Client: The target is an OsmC family peroxiredoxin from Pseudomonadota: MRLIASASVTSTPFNYTHRVETAGFELLSDEPPSSGGQNAGPAPYDYLLASLGACTAITLRMYAEKKGWHIGELQISLTLSKDQEGRAWIERSISTDALLDDTQWARLLEIADKSPVTRTLLKGANISTSRAAPENV

The starting antibody Fv, numbered sequentially along its heavy (HC) and light (LC) chains, is: VH: QVQLQESGAGLVKPSETLSLTCGVAGGITDDDIWSWIRQPPGKGLEWIGEISELGKTNYNPSLKSRVTISVDTSKSQFSLKLSSVTAADTAVYYCARANDRISVYGAPDYWGQGTLVTVSS VL: DIQMTQSPSILSASVGDRVTITCRASQSLDSSLAWYQQKPGKAPTLVIYDASKLQSGVPSRFSGTESGTEFTLTISSLQPDDFATYYCQQSNFFSSTFGQGTKLEIK

Backbone model:
Amino acid sequence: MRLIASASVTSTPFNYTHRVETAGFELLSDEPPSSGGQNAGPAPYDYLLASLGACTAITLRMYAEKKGWHIGELQISLTLSKDQEGRAWIERSISTDALLDDTQWARLLEIADKSPVTRTLLKGANISTSRAAPENV
Amino acid sequence: QVQLQESGAGLVKPSETLSLTCGVAGGITDDDIWSWIRQPPGKGLEWIGEISELGKTNYNPSLKSRVTISVDTSKSQFSLKLSSVTAADTAVYYCARANDRISVYGAPDYWGQGTLVTVSS
Amino acid sequence: DIQMTQSPSILSASVGDRVTITCRASQSLDSSLAWYQQKPGKAPTLVIYDASKLQSGVPSRFSGTESGTEFTLTISSLQPDDFATYYCQQSNFFSSTFGQGTKLEIK
Repeated sequence: MRLIASASVTSTPFNYTHRVETAGFELLSDEPPSSGGQNAGPAPYDYLLASLGACTAITLRMYAEKKGWHIGELQISLTLSKDQEGRAWIERSISTDALLDDTQWARLLEIADKSPVTRTLLKGANISTSRAAPENV
Repeated sequence: QVQLQESGAGLVKPSETLSLTCGVAGGITDDDIWSWIRQPPGKGLEWIGEISELGKTNYNPSLKSRVTISVDTSKSQFSLKLSSVTAADTAVYYCARANDRISVYGAPDYWGQGTLVTVSS
Repeated sequence: DIQMTQSPSILSASVGDRVTITCRASQSLDSSLAWYQQKPGKAPTLVIYDASKLQSGVPSRFSGTESGTEFTLTISSLQPDDFATYYCQQSNFFSSTFGQGTKLEIK
């Protein structure tokens, strides 16, 4: 088993603002006022969509660099919705200011579906939960 | 059907440049990435580098300073130059196609028959 | 840089045996893994791509699996035509690395 990434989340005195540390970056997570938060940072599902969007854009950029394609400035727009059965639906919309032909667009859409975070979300993950060992020693 | 044939001098003197050409029957298309791989006698495979139909290259970092790969789509050819050769560069050299639909990262699915290049004084 | 460890270096087996060859790769994101068969004096041929997908024309006794950074090639019932050297290859967008090879020999 190989470690790919890590994150830590630490409470603040203010509900529901939390400090997030990952890859040497410090971020905030919270909830909107309608959910009782302070809106001091993105909510958890916002981070999920941001991760998927970033993975999509980076993967498309790397593929284009490999091919020598000029794909311009990418924009990835995402929404998450739930249906009446509680199933999650993500809409992912990709655009660029570059003029690409239909063959190039078809390949970019195929590559987006093969991006690592996309594949992880489609497959699902094993989550193991435990109490951390005491840190007083 | 894509068919690949390596050609070039089979004997190269130390410190000189190894130069090979791969002829591509069926033509060079944007569906594919074109690669050079080598195999020293009795040893394993070593990826040298690749080129797209638009001329974008990626090279093995250990060889990068000595490698040039080029493509000429009008002649349906791509080529390898390896400078400053030594006896360690003696190998069978293969050209190959990596079909973009099989793997977007490049996985050769058609290989030439290979050509032995010997580096000797 | 992609680092690959392929094992075993030599595998002796008999016709009808089930054999397994392993590659451990340093990178599992934004990459793919392929398996090749090479007979003496011949170019390699693609057997498995994308870790587990069988190349067209390859017998169904060949299979590939992936678990984390560990990849396996399995031949379920070894045939005489299967004695060869096998290589794994891991590729990312910008580079590629072959394993050192496994020679599959008749016992």

Consultant: The structures, and every verdict on whether binding strengthens, weakens or holds, are computed rather than measured.

Client: What happens with HC I33→D plus LC D30→I?

Consultant: The pair is disfavored by the calculation. In the parent, HC I33 rests against target K66, and LC D30 against target P116. The variant has no reliable pose, so neither mutation can be singled out.

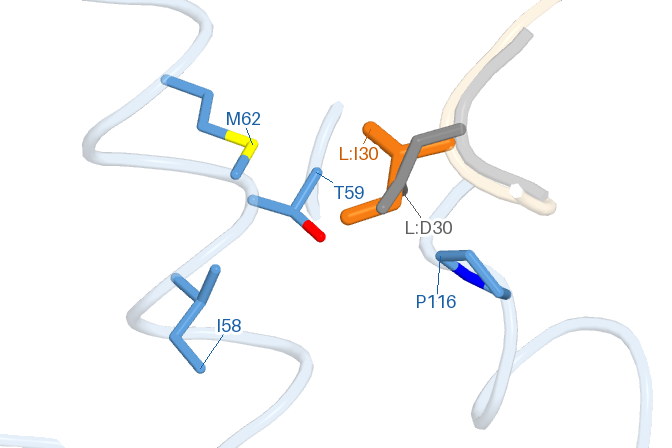
LC D30→I is shown with target I58, T59, M62 and P116, with the old side chain gray, the new orange and the target blue. In every panel, a dashed line is a polar contact in that particular model; a bond that most other predictions lack is treated as absent in the text.

Client: And HC V104→E, in CDR-H3?

Consultant: A predicted gain, making this the parent. Glutamate keeps valine's packing against target Y63 and I111 and adds salt bridges to target R107 and K114. Pairing with these helical positive charges probably outweighs a bridge lost between HC E53 and target K67.

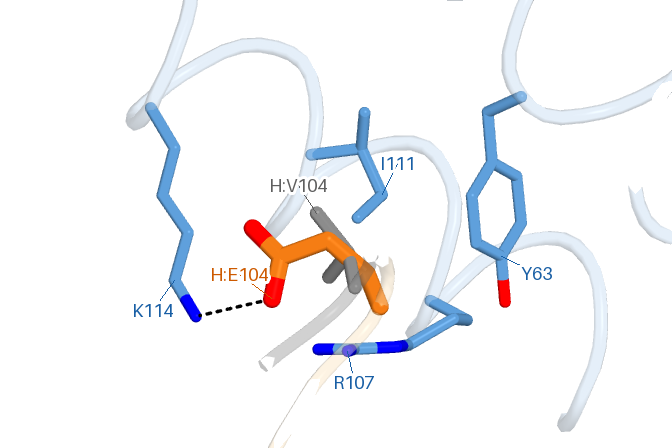
HC V104→E is shown with target Y63, R107, I111 and K114.

Client: What about HC L54→E, in CDR-H2?

Consultant: That is computed to be unfavorable. Leucine only grazes target K67, G68 and W69, and glutamate still brushes K67 and W69, forming no salt bridge. Such faint contacts don't explain the result.

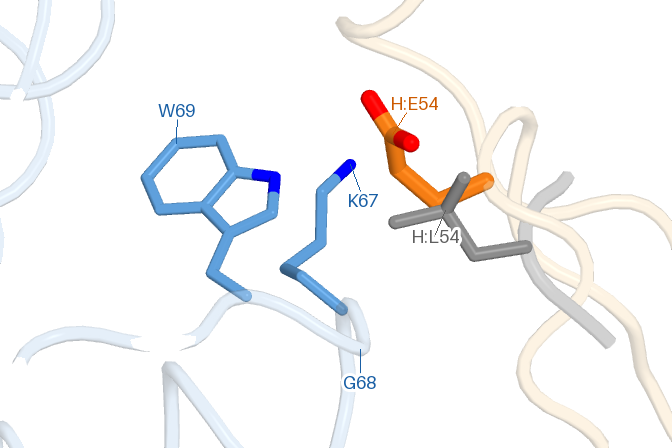
HC L54→E appears beside target K67, G68 and W69.

Client: How does LC Q27→D fare with LC D50→W?

Consultant: It is a predicted loss. LC D27 turns a glancing contact with target R2 into packing and a salt bridge, and LC W50 reaches target K114 where aspartate had no steady partner. However, LC L29 loses its packing against target P116, which may cost more than the additions supply.

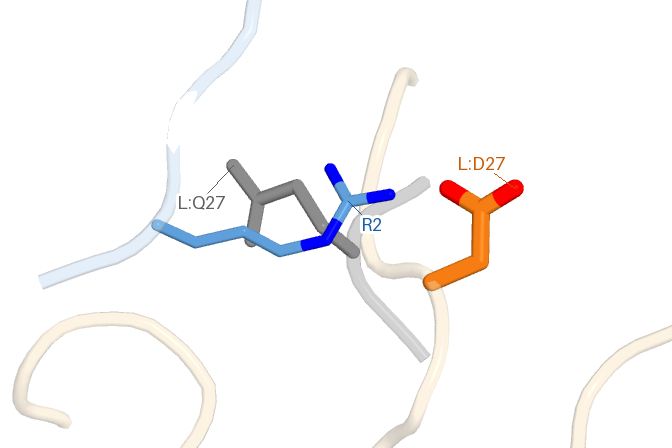
LC Q27→D appears with target R2, the old binder overlaid on the new pose.

Client: And HC Y105→N with LC F93→Y?

Consultant: The calculation strongly disfavors them. The parent's LC F93, in CDR-L3, nestles against target T59, M62, Y63 and K66, and both it and HC Y105 make backbone hydrogen bonds to that lysine. The variant cannot be placed confidently. An added hydroxyl might fit poorly, or the lost HC ring might matter.

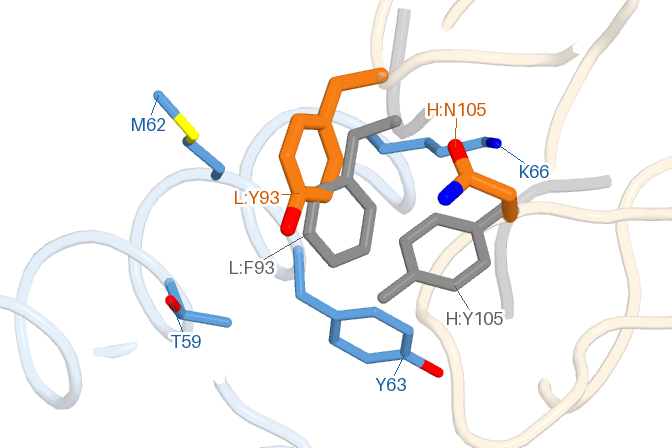
LC F93→Y and HC Y105→N appear with target T59, M62, Y63 and K66.

Client: What comes of HC E104→L plus LC F94→P?

Consultant: A large predicted loss, with no dependable pose. Leucine cannot make HC E104's salt bridges to target R107 and K114, while proline removes the LC ring lying against target M62 and constrains the backbone. Either could be responsible.

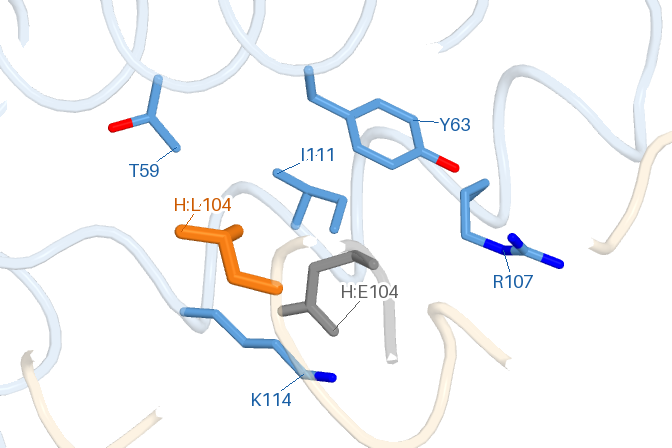
HC E104→L is shown with target T59, Y63, R107, I111 and K114.

Client: What about HC Y105→K alone?

Consultant: It is computed to be very unfavorable. Tyrosine's hydrogen bond to target K66 involves backbone, and the variant's pose is uncertain, so contacts explain little. Perhaps the ring supports CDR-H3, or lysine is repelled by the target's lysines.

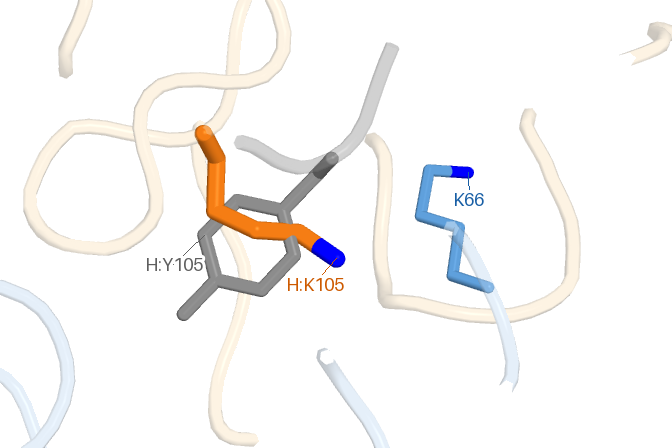
HC Y105→K, overlaid on the parent's pose, appears with target K66.

Client: And HC D30→S together with LC D30→Y?

Consultant: This variant is favored by the calculation and becomes the parent. HC S30 makes a backbone hydrogen bond to target K67, which aspartate only skimmed. LC Y30 trades a hydrogen bond to target T59 for packing across T59 and M62, keeping P116. A ring plausibly suits that largely nonpolar patch, though the mutations share credit. Meanwhile, HC E104 loses its bridge to target R107.

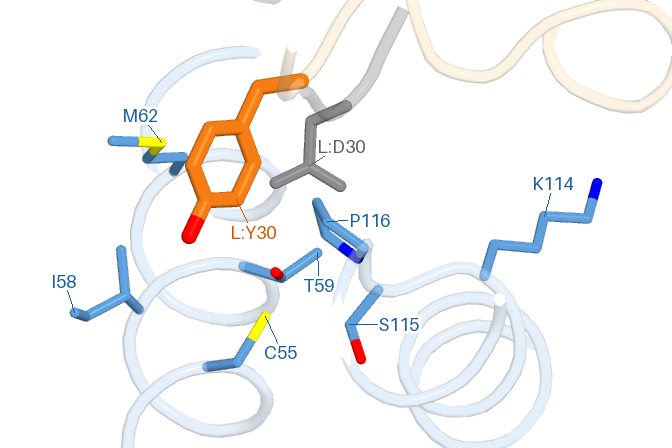
LC D30→Y is shown with target C55, I58, T59, M62, K114, S115 and P116.

Client: How about HC D100→W with HC E104→Q, both in CDR-H3?

Consultant: They bring a predicted gain, and both carry forward. HC D100's contacts, including salt bridges to target K67 and R107 and a hydrogen bond to Y63, give way to tryptophan packing against target R107, E110 and I111, with a backbone hydrogen bond to K114. HC Q104 loses the bridge to target K114 but lies against it, Y63 and I111.

Elsewhere, HC D31 now bridges to target R107, and HC S30 and D32 gain backbone hydrogen bonds to target R107 and K67, respectively. HC R101 no longer sits near the like-charged target R107, although LC F93 loses contact with target T59. Broader packing and CDR-H1's new bonds seem to compensate for the acids removed.

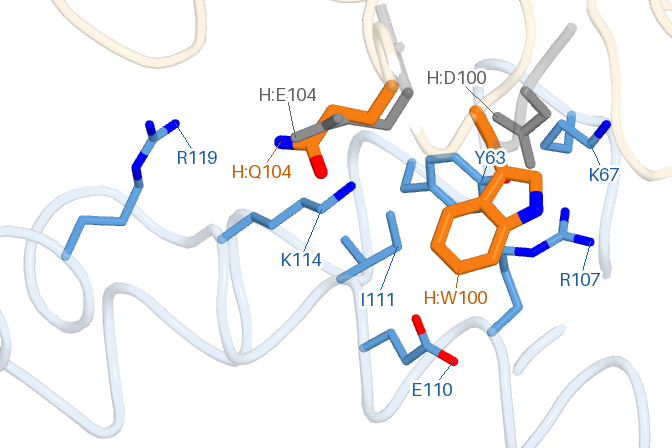
HC D100→W and HC E104→Q appear with target Y63, K67, R107, E110, I111, K114 and R119.

Client: What does LC L29→I plus LC F94→G do?

Consultant: It is heavily disfavored by the calculation, leaving no trustworthy pose. In the parent, LC L29 meets target I4 and P116, and LC F94 covers target M62, E65 and K66. Glycine removes that cover and may loosen the loop, but isoleucine's different branching could also contribute.

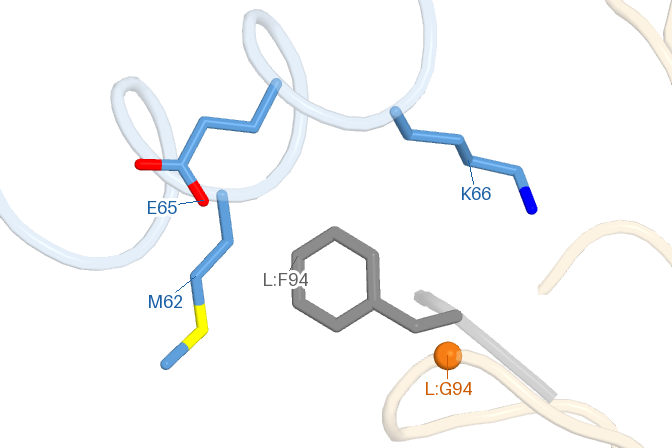
LC F94→G, overlaid on the parent's pose, appears with target M62, E65 and K66.

Client: And LC Y30→S, in CDR-L1?

Consultant: That gives a predicted loss. Tyrosine spans target I58, T59, M62 and P116, whereas serine scarcely reaches P116. This isolated mutation supports the idea that the ring's packing matters.

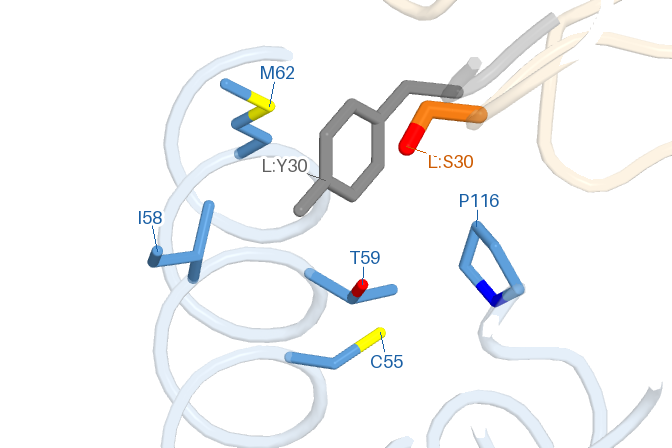
LC Y30→S is shown with target C55, I58, T59, M62 and P116.

Client: What about HC L54→D with HC N58→E?

Consultant: Together they are computed to be highly unfavorable, and the pose is unresolved. HC L54 now leans on target W69, while HC N58 hardly contacts target K66. Both variants with an acid at HC 54 lose ground, suggesting a nonpolar preference, though HC E58 may share the blame here.

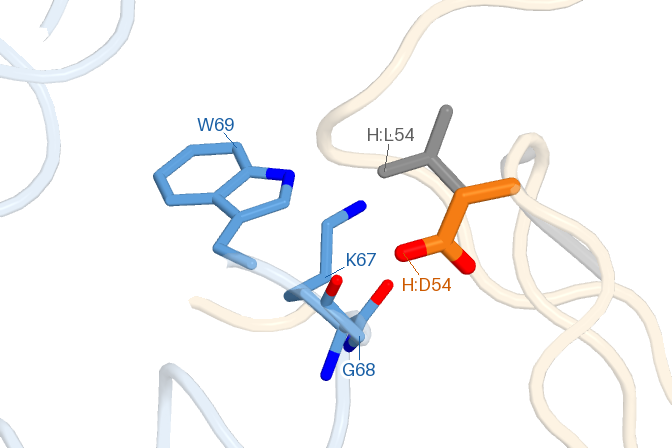
HC L54→D, overlaid on the parent's pose, appears with target K67, G68 and W69.

Client: And HC G106→Q plus LC F94→V?

Consultant: The predicted loss is large, with no convincing placement. HC G106 just brushes target K66, and glutamine might crowd that spot. Valine probably cannot match LC F94's reach across target M62, E65 and K66. The effects cannot be separated.

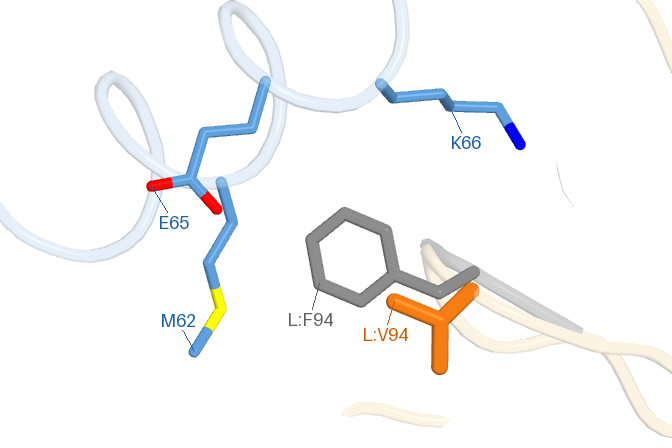
LC F94→V, overlaid on the parent's pose, appears with target M62, E65 and K66.

Client: How does HC D32→W, in CDR-H1, turn out?

Consultant: The calculation sharply disfavors it. HC D32 makes a backbone hydrogen bond to target K67, and the variant yields no reliable contacts to compare. Tryptophan's bulk may distort the loop, or the missing charge may matter.

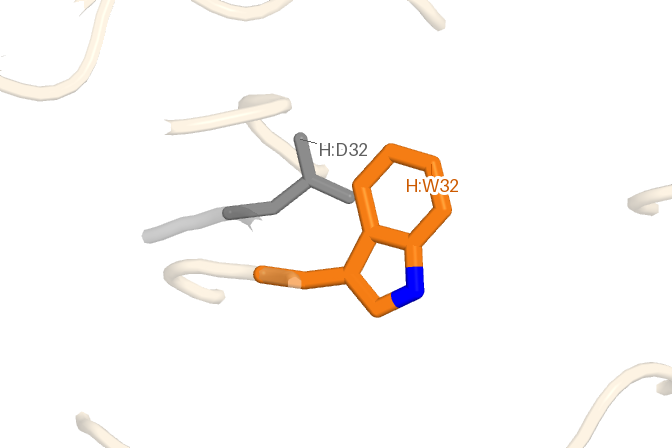
HC D32→W is shown with no target residue near enough to draw.

Client: Which design is best overall?

Consultant: The one carrying HC D30→S, HC D100→W, HC V104→Q (by way of E) and LC D30→Y. It is a large predicted gain over the start, with moderate confidence in the modelled interface: VH: QVQLQESGAGLVKPSETLSLTCGVAGGITSDDIWSWIRQPPGKGLEWIGEISELGKTNYNPSLKSRVTISVDTSKSQFSLKLSSVTAADTAVYYCARANWRISQYGAPDYWGQGTLVTVSS VL: DIQMTQSPSILSASVGDRVTITCRASQSLYSSLAWYQQKPGKAPTLVIYDASKLQSGVPSRFSGTESGTEFTLTISSLQPDDFATYYCQQSNFFSSTFGQGTKLEIK

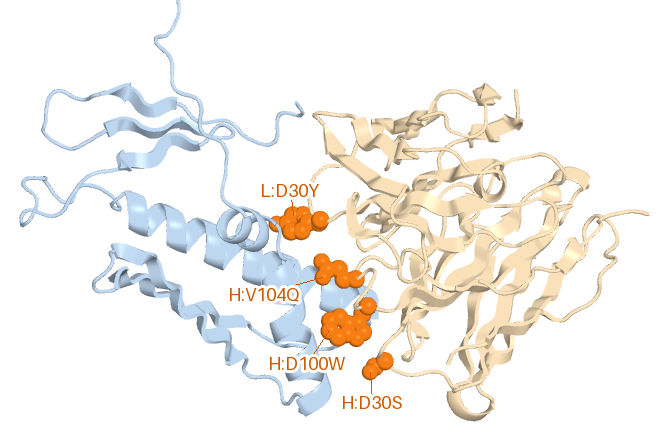
The final complex shows the target in pale blue, the binder in pale orange and the mutated side chains as orange spheres.

Client: So what does this target want from a binder?

Consultant: The predictions favor aromatic packing on its helices: LC Y30, F93 and F94 around target M62, and HC W100 against target R107, E110 and I111. At HC 104, they favor glutamate over valine, and accept glutamine alongside HC W100. The best model also pairs HC D31, E50 and E53 with target R107, K66 and K67, respectively, and keeps leucines at LC 29 and HC 54 against nonpolar partners.

Single mutations argue for keeping HC D32, HC L54, HC Y105 and LC Y30, while the case for the LC phenylalanines rests on paired mutations. The calculations discourage shrinking the interface rings, putting lysine at HC 105 or tryptophan at HC 32, and adding acids merely because positive target residues are nearby.